The site on the DUF3788 domain-containing protein from Clostridium kluyveri posed a mixed chemical problem. Its helices set charged side chains among hydrophobic ones, while a neighbouring strand offered backbone groups for hydrogen bonding. The binder, a nanobody, had to accommodate both surfaces. All structures and effects on binding described here came from a prediction model, not from laboratory tests.

Target sequence: MYERMLNKQIIPSLNDIYETIGKESILYLEKLHQFMIDSYELSIRLKFRFGSDHGWCYKYCHKNKHICYVFFEKGAFTVIIQIGENQLNKLYNKLDSLSLEDKDAWKNQYSYRILSNKNLEDIKSIIAIKMNSIKKKVS

Starting nanobody: QVQLQESGGGLVQAGGSLRLSCAASGSISSNDDMGWYRQAPGKQRELVAVIDRSKTFYADSVKGRFTISRDNAKNTVYLQMDSLRPEDTAVYYCNAVQQSGEIKWYWGQGTQVTVSS

Structure prediction before any mutation:
């Protein structure tokens, strides 16, 4: 289990998040943010989610549609994204490190820890696949 | 909303110093994060420094040479840049982040810093 930001009573500042995830992961997080800003009408909320297991995260939305969660942990961050089973099959043909995280309300949840530029490029692709299906819906 | 205005950029010889300022207008409080980013031609924007109420964070490439500070009475953040190198040449952007409720990211227009050898 990762060392997450688990104190609900202490709302982290950006500086607290940066100290937690560390200098390499700051670079990855900034690149991920830039990708999403360039691609979507982004809104972000700082949330404490899923009890003692996960902790403080950013919740990312395009307009009113959920993109993913990013959970902050010592030395890294983990992206948690819900994606359909059919699109998952396309991802497994390209990506070897995708992990399934399953909870009562979280069927088709996938977690992907970001530790490298390869991980970062993989998660951009995963987000794009999910968001293609959302972009096809009429507002 | 919040507007950010940078000043203090320019041309300087290697080894020299510059001080950047960023004045924030609107509802920025001392509890909000402020910082500096930079973008060199053909490169991605990168973090330089962040400050909140009492804590600072620096990129390794500038640690020991750059100092971020804040005047809460003026809603102004500063970046003192000493021992400048040609690789510090970039557009420097001021940034502010409000994390209460929906996170708001504000960016200035940028100020050019050019370090000649």
């Amino acid at each position: 289990m990762y060392e997450r930001m688990l104190n609900k009573q202490i709302i982290p500042s950006l500086n607290d998040i940066y100290e937690t995830i560390g200098k390499e992961s700051i670079l990855y997080l900034e690149k991920l943010h830039q990708f999403m800003i360039d691609s979507y009408e982004l809104s972000i909320r700082l949330k404490f989610r899923f009890g003692s297991d996960h902790g403080w995260c950013y919740k990312y939305c395009h307009k009113n549609k959920h993109i993913c969660y990013v959970f902050f942990e010592k030395g890294a961050f983990t992206v948690i994204i819900q994606i359909g089973e059919n699109q998952l099959n396309k991802l497994y043909n390209k990506l070897d490190s995708l992990s399934l995280e399953d909870k009562d309300a979280w069927k088709n949840q996938y977690s992907y820890r970001i530790l490298s530029n390869k991980n970062l490029e993989d998660i951009k692709s995963i987000i794009a696949i999910k968001m293609n299906s959302i972009k096809k819906k009429v507002s | 909303q919040v507007q950010l205005q940078e000043s203090g950029g320019g041309l300087v010889q290697a080894g020299g110093s510059l001080r950047l300022s960023c004045a924030a207008s609107g509802s920025i409080s001392s509890n909000d994060d402020m910082g500096w980013y930079r973008q060199a031609p053909g490169k991605q924007r990168e973090l330089v420094a962040v400050i909140d109420r009492s804590k600072t964070f620096y990129a390794d490439s500038v640690k020991g040479r750059f100092t971020i500070s804040r005047d809460n009475a003026k809603n102004t953040v500063y970046l003192q840049m000493d021992s400048l190198r040609p690789e510090d040449t970039a557009v420097y952007y001021c940034n502010a982040v409000q994390q209460s409720g929906e996170i708001k990211w504000y960016w200035g227009q940028g100020t050019q810093v050019t370090v000649s050898s």

Residues are numbered sequentially along each chain, and the starting nanobody served as the first running best.

## Mutant 1: positions 55 and 102

Lys55→Thr with Glu102→Arg was predicted to be highly detrimental to binding. In CDR2, Lys55 had formed salt bridges with target Asp16 and Glu19 and a backbone hydrogen bond to Asn15. In CDR3, Glu102 had rested against target Ser43. The mutant could not be placed reliably. Threonine cannot form salt bridges, a plausible cause, although either change could have contributed.

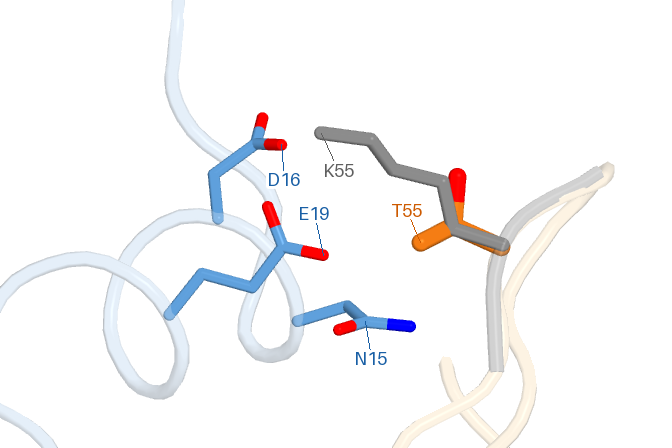
Lys55→Thr overlaid on the earlier pose near target Asn15, Asp16 and Glu19, with the old side chain gray, the new one orange and target residues blue. Each close-up shows one of several predicted models, with close polar atoms joined by dashes; the text counts only contacts that most of the models share.

## Mutant 2: positions 97 and 103

The Val97→Leu, Ile103→Val mutant was modelled to bind about as well as the running best, and was not retained. Both CDR3 positions kept their partners. Residue 97 lay against target Leu14, while residue 103 shared a backbone hydrogen bond with target Ile44 and contacted Ile44, Arg45 and Tyr58.

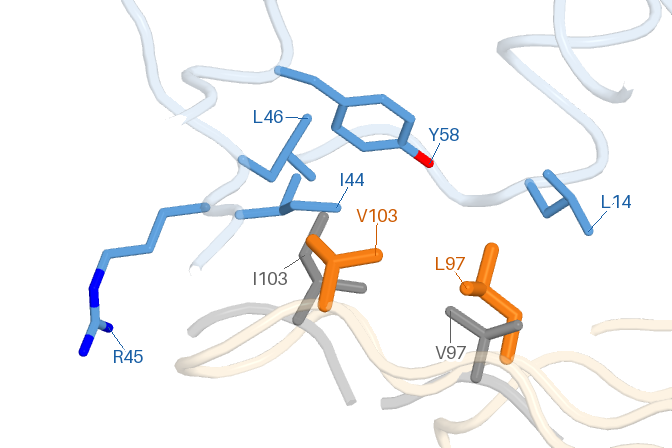
Val97→Leu and Ile103→Val with target Leu14, Ile44, Arg45, Leu46 and Tyr58.

## Mutant 3: positions 55 and 103

By the model's reckoning, the Lys55→Arg, Ile103→Leu mutant was a weaker binder than the running best. No dependable pose emerged, although charge and hydrophobicity were conserved. Shape may therefore have mattered, either for arginine at the target's acidic pair or for leucine against its strand.

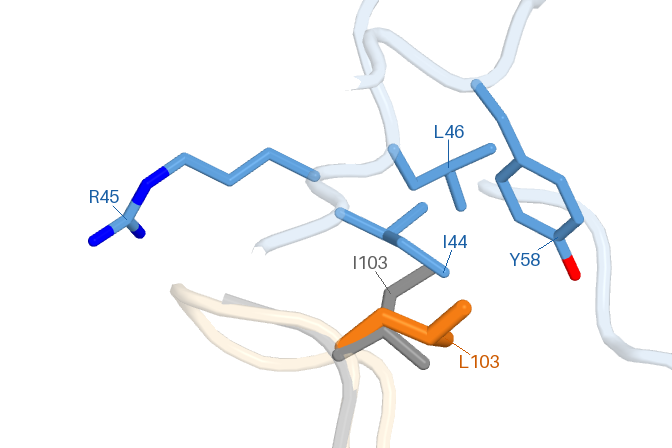
Ile103→Leu with target Ile44, Arg45, Leu46 and Tyr58.

## Mutant 4: positions 57 and 102

When Phe57→Leu and Glu102→Tyr were introduced, predicted affinity rose. In CDR2, Leu57 kept the contact with target Tyr18 but exchanged Ile26 for Glu19. Tyr102 contacted target Arg45 as well as Ser43, perhaps because an aromatic ring lies well along an arginine side chain. Neither change could be credited alone, and both entered the running best.

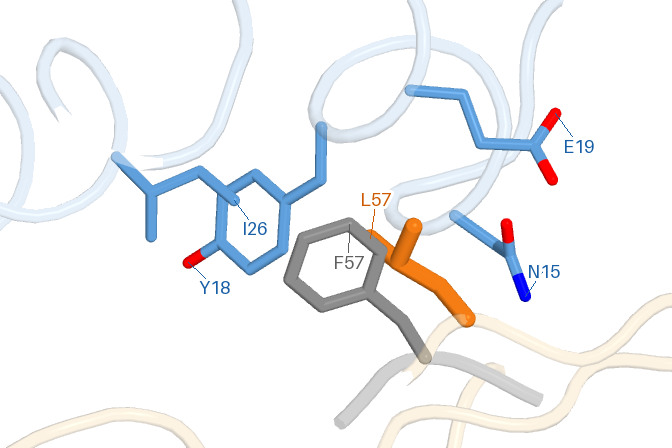
Phe57→Leu with target Asn15, Tyr18, Glu19 and Ile26.

## Mutant 5: positions 57 and 102

Leu57→His with Tyr102→Arg severely impaired predicted binding, leaving no trustworthy pose. Histidine put a polar ring where leucine had met target Tyr18 and Glu19, and arginine brought positive charge to a position beside target Arg45. Either could have been unfavourable.

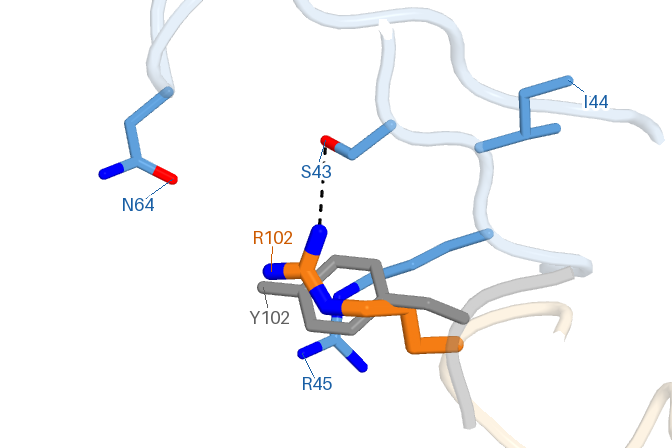
Tyr102→Arg with target Ser43, Ile44, Arg45 and Asn64.

## Mutant 6: position 55

The Lys55→Tyr mutant's computed affinity was far lower than that of the running best, and its position on the target was uncertain. This single change isolated the lysine's importance. Its flexible, positive side chain presumably suited target Asp16 and Glu19 as a bulky, neutral ring could not.

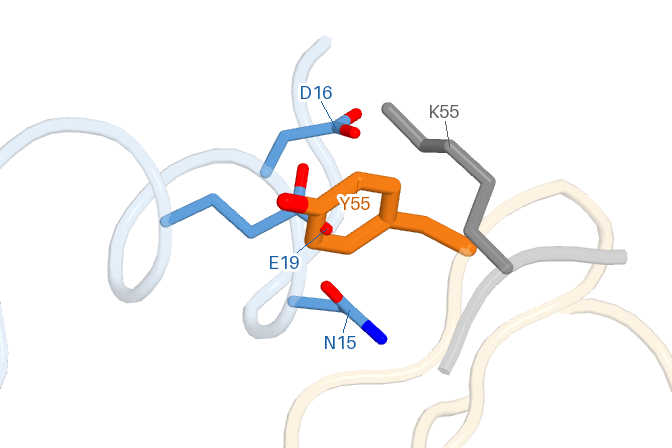
Lys55→Tyr overlaid on the earlier pose near target Asn15, Asp16 and Glu19.

## Mutant 7: positions 99 and 105

Gln99→Trp with Trp105→Asn was expected to be highly detrimental to binding. In CDR3, Gln99 had hydrogen-bonded to target Tyr58 and the Pro12 backbone, while Trp105 had covered target Leu14 and His33. No reliable pose was found, possibly because a compact polar group had become bulky, or because a broad hydrophobic surface had been lost.

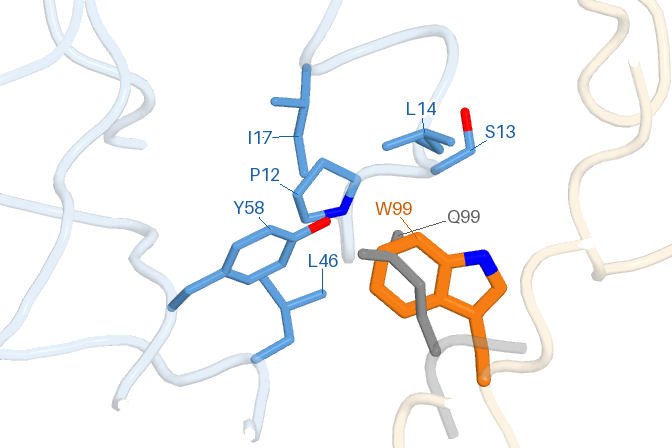
Gln99→Trp overlaid on the earlier pose near target Pro12, Ser13, Leu14, Ile17, Leu46 and Tyr58.

## Mutant 8: positions 53 and 100

Next to the running best, the Arg53→Asn, Ser100→Arg mutant was predicted to bind better. Neither position, in CDR2 and CDR3 respectively, touched the target consistently before or after, and binder Tyr37 and Val50 lost interactions with target Tyr18. The contacts thus did not explain the gain. Both changes were carried forward.

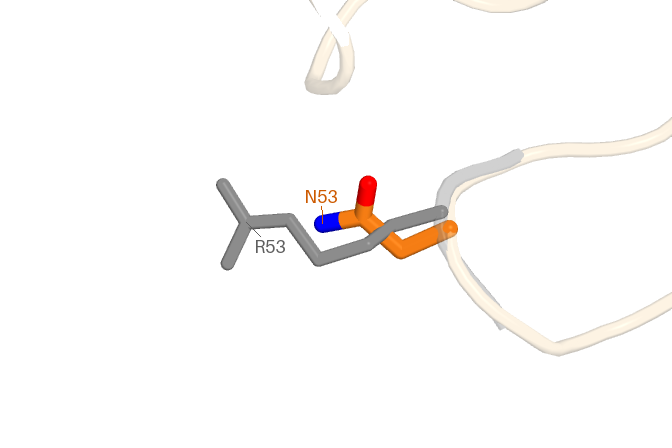
Arg53→Asn, with no target residue close enough to be drawn.

## Mutant 9: positions 99 and 101

The model rated the Gln99→Ile, Gly101→Asp mutant a much weaker binder than the running best. Ile99 lay against target Ser13 and Leu46 but lacked glutamine's hydrogen bonds to Pro12 and Tyr58. Asp101, like the glycine before it, only grazed the target strand. Binder Asp33 and Asp52 also lost packing against target Ser13. The missing hydrogen bonds were a likely cost, though the changes were not separated.

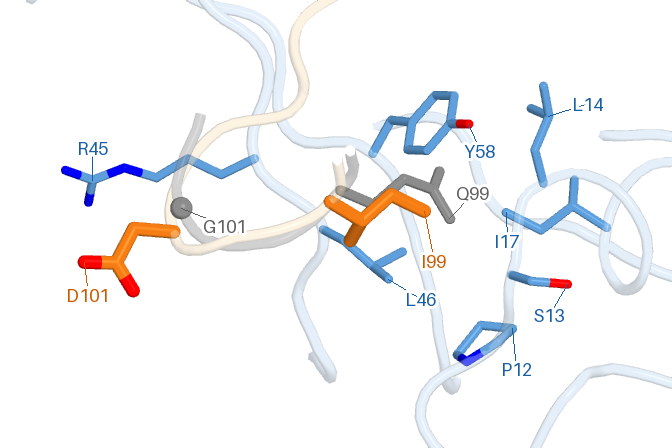
Gln99→Ile and Gly101→Asp with target Pro12, Ser13, Leu14, Ile17, Arg45, Leu46 and Tyr58.

## Mutant 10: positions 52 and 56

With Asp52→Asn and Thr56→Pro in CDR2, predicted affinity held roughly steady. Asn52 preserved the hydrogen bond to target Ser13 while removing a negative charge near Asp16, and residue 56 remained peripheral. That repulsion may have been minor, or its relief offset by the proline. The running best was unchanged.

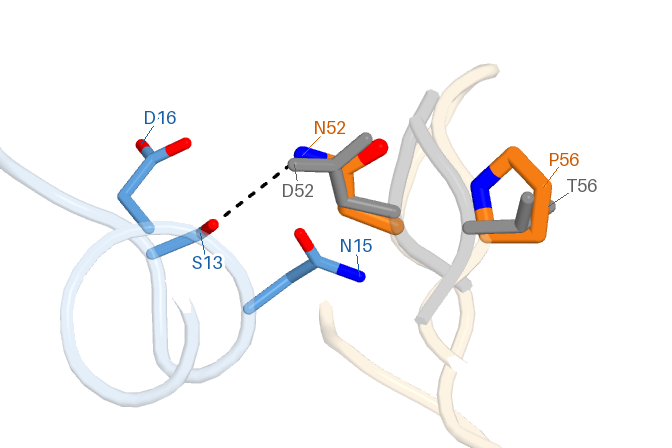
Asp52→Asn and Thr56→Pro with target Ser13, Asn15 and Asp16.

## Mutant 11: position 103

Ile103→Val, this time alone, improved predicted binding and joined the running best. Valine kept isoleucine's contacts and added target Leu46. Binder Gly101 gained a backbone hydrogen bond with Leu46, and Gln99 packed against target Tyr58. The shorter side chain may have let CDR3 settle against the strand. In mutant 2, the accompanying Val97→Leu or the earlier background might have masked this benefit.

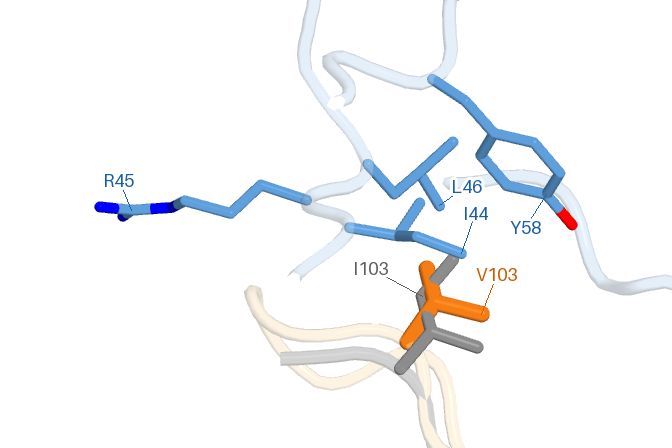
Ile103→Val with target Ile44, Arg45, Leu46 and Tyr58.

## Mutant 12: positions 57 and 102

The modelled affinity of the Leu57→Phe, Tyr102→Pro mutant was lower than that of the running best. Phe57 reached beyond target Tyr18 to Glu19, Lys23 and Ile26, but Pro102 lost target Ser43, and binder Gly101 and Val103 lost their interactions with Leu46. Proline's constrained backbone may have disturbed the strand pairing, outweighing any benefit from the larger ring.

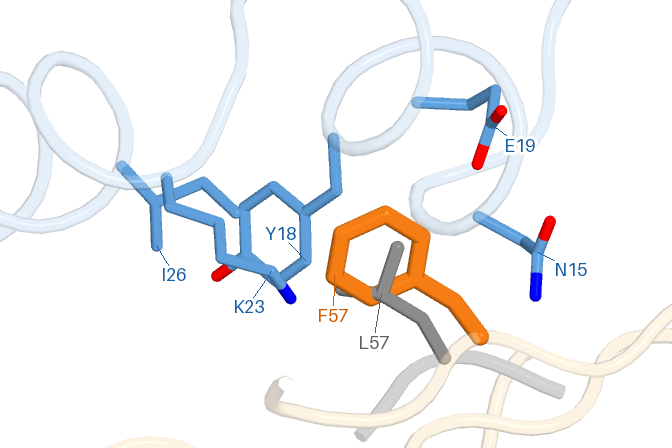
Leu57→Phe with target Asn15, Tyr18, Glu19, Lys23 and Ile26.

## Mutant 13: positions 51 and 55

Ile51→Gln with Lys55→Tyr was predicted to harm binding severely, and no credible pose remained. Ile51, in CDR2, had only brushed target Asn15, whereas Lys55 had held a salt bridge to Asp16 and lain against Glu19. Given mutant 6, replacing the lysine was probably sufficient explanation.

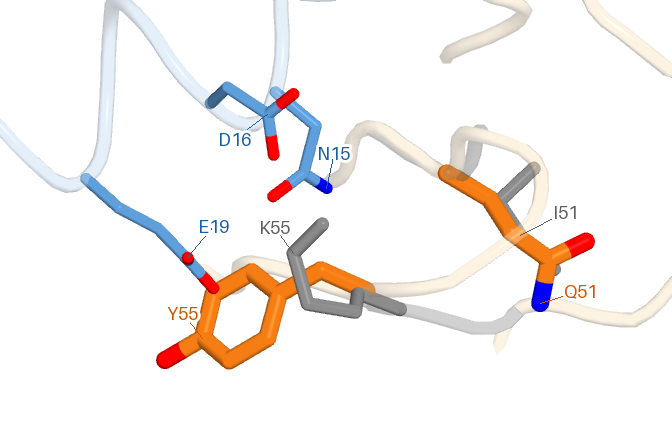
Ile51→Gln and Lys55→Tyr overlaid on the earlier pose near target Asn15, Asp16 and Glu19.

## Mutant 14: positions 57 and 102

The Leu57→Val, Tyr102→Phe mutant was computed to bind far worse than the running best. Val57 touched target Glu19 instead of Tyr18, which binder Val50 now contacted, and Phe102 kept target Arg45 but lost Ser43. Binder Tyr58 also lost its backbone hydrogen bond to target Lys23. Leucine's reach, tyrosine's hydroxyl or both may have helped to seat the nanobody.

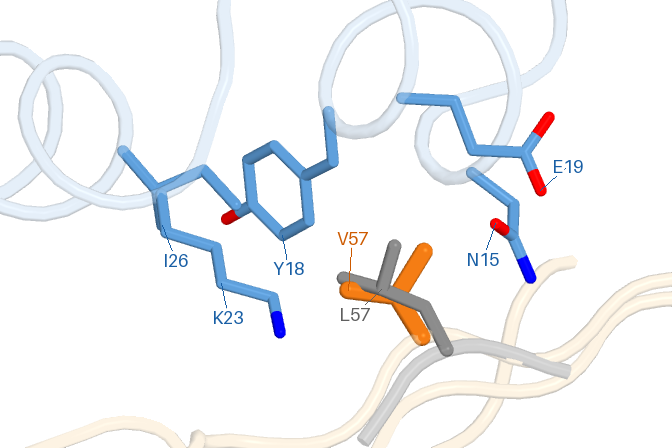
Leu57→Val with target Asn15, Tyr18, Glu19, Lys23 and Ile26.

## Mutant 15: positions 102 and 105

By the model's estimate, the Tyr102→Arg, Trp105→Phe mutant was a weaker binder than the running best. Arg102 scarcely touched the strand where tyrosine had packed, perhaps repelled by target Arg45. The smaller Phe105 retained target His33 but no longer reached Leu14. Either loss could have accounted for the decline.

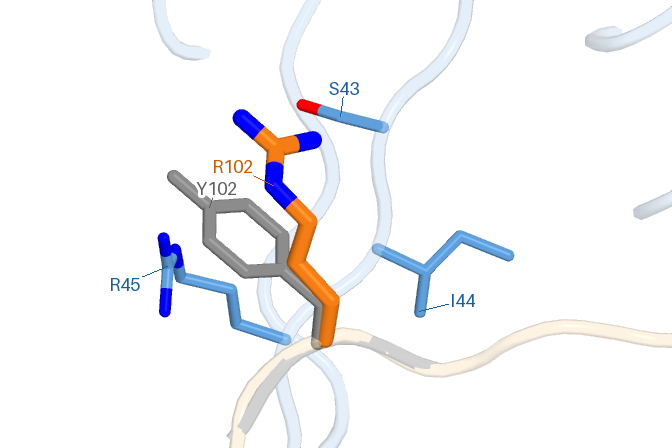
Tyr102→Arg with target Ser43, Ile44 and Arg45.

## What the target asked of a binder

The best design overall was mutant 11, carrying Arg53→Asn, Phe57→Leu, Ser100→Arg, Glu102→Tyr and Ile103→Val. It had a confidently modelled interface and was predicted to bind far better than the starting nanobody.

Final nanobody: QVQLQESGGGLVQAGGSLRLSCAASGSISSNDDMGWYRQAPGKQRELVAVIDNSKTLYADSVKGRFTISRDNAKNTVYLQMDSLRPEDTAVYYCNAVQQRGYVKWYWGQGTQVTVSS

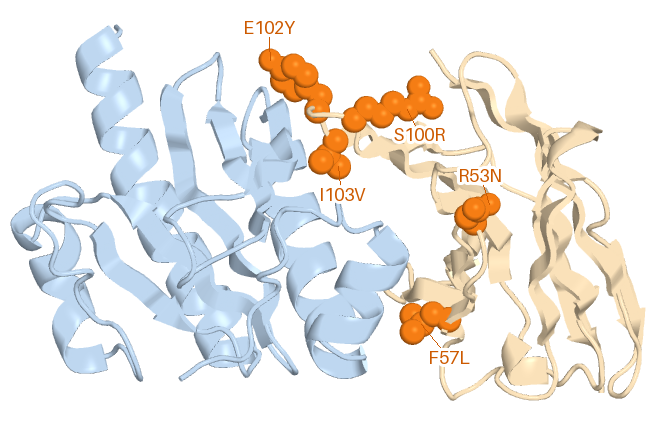
The final complex, with the target pale blue, the binder pale orange and side chains that differ from the start as orange spheres.

On the helical surface, the predictions favoured lysine at binder position 55, facing target Asp16 and Glu19, leucine at 57 against Tyr18, and the large Trp105 spanning Leu14 and His33. Binder Asp33, Tyr37, Leu47 and Asp60 supplied further hydrogen bonds, packing and a salt bridge, but were never varied.

Along the strand, the predictions favoured backbone pairing from binder Gly101 and the compact Val103 to target Leu46 and Ile44, with Tyr102 over Ser43 and Arg45, and a polar Gln99 linking Pro12 and Tyr58. They argued most clearly against replacing Lys55. Arginine or proline at 102, hydrophobic residues at 99 and smaller side chains at 105 also appeared best avoided, although each was seen only alongside another change.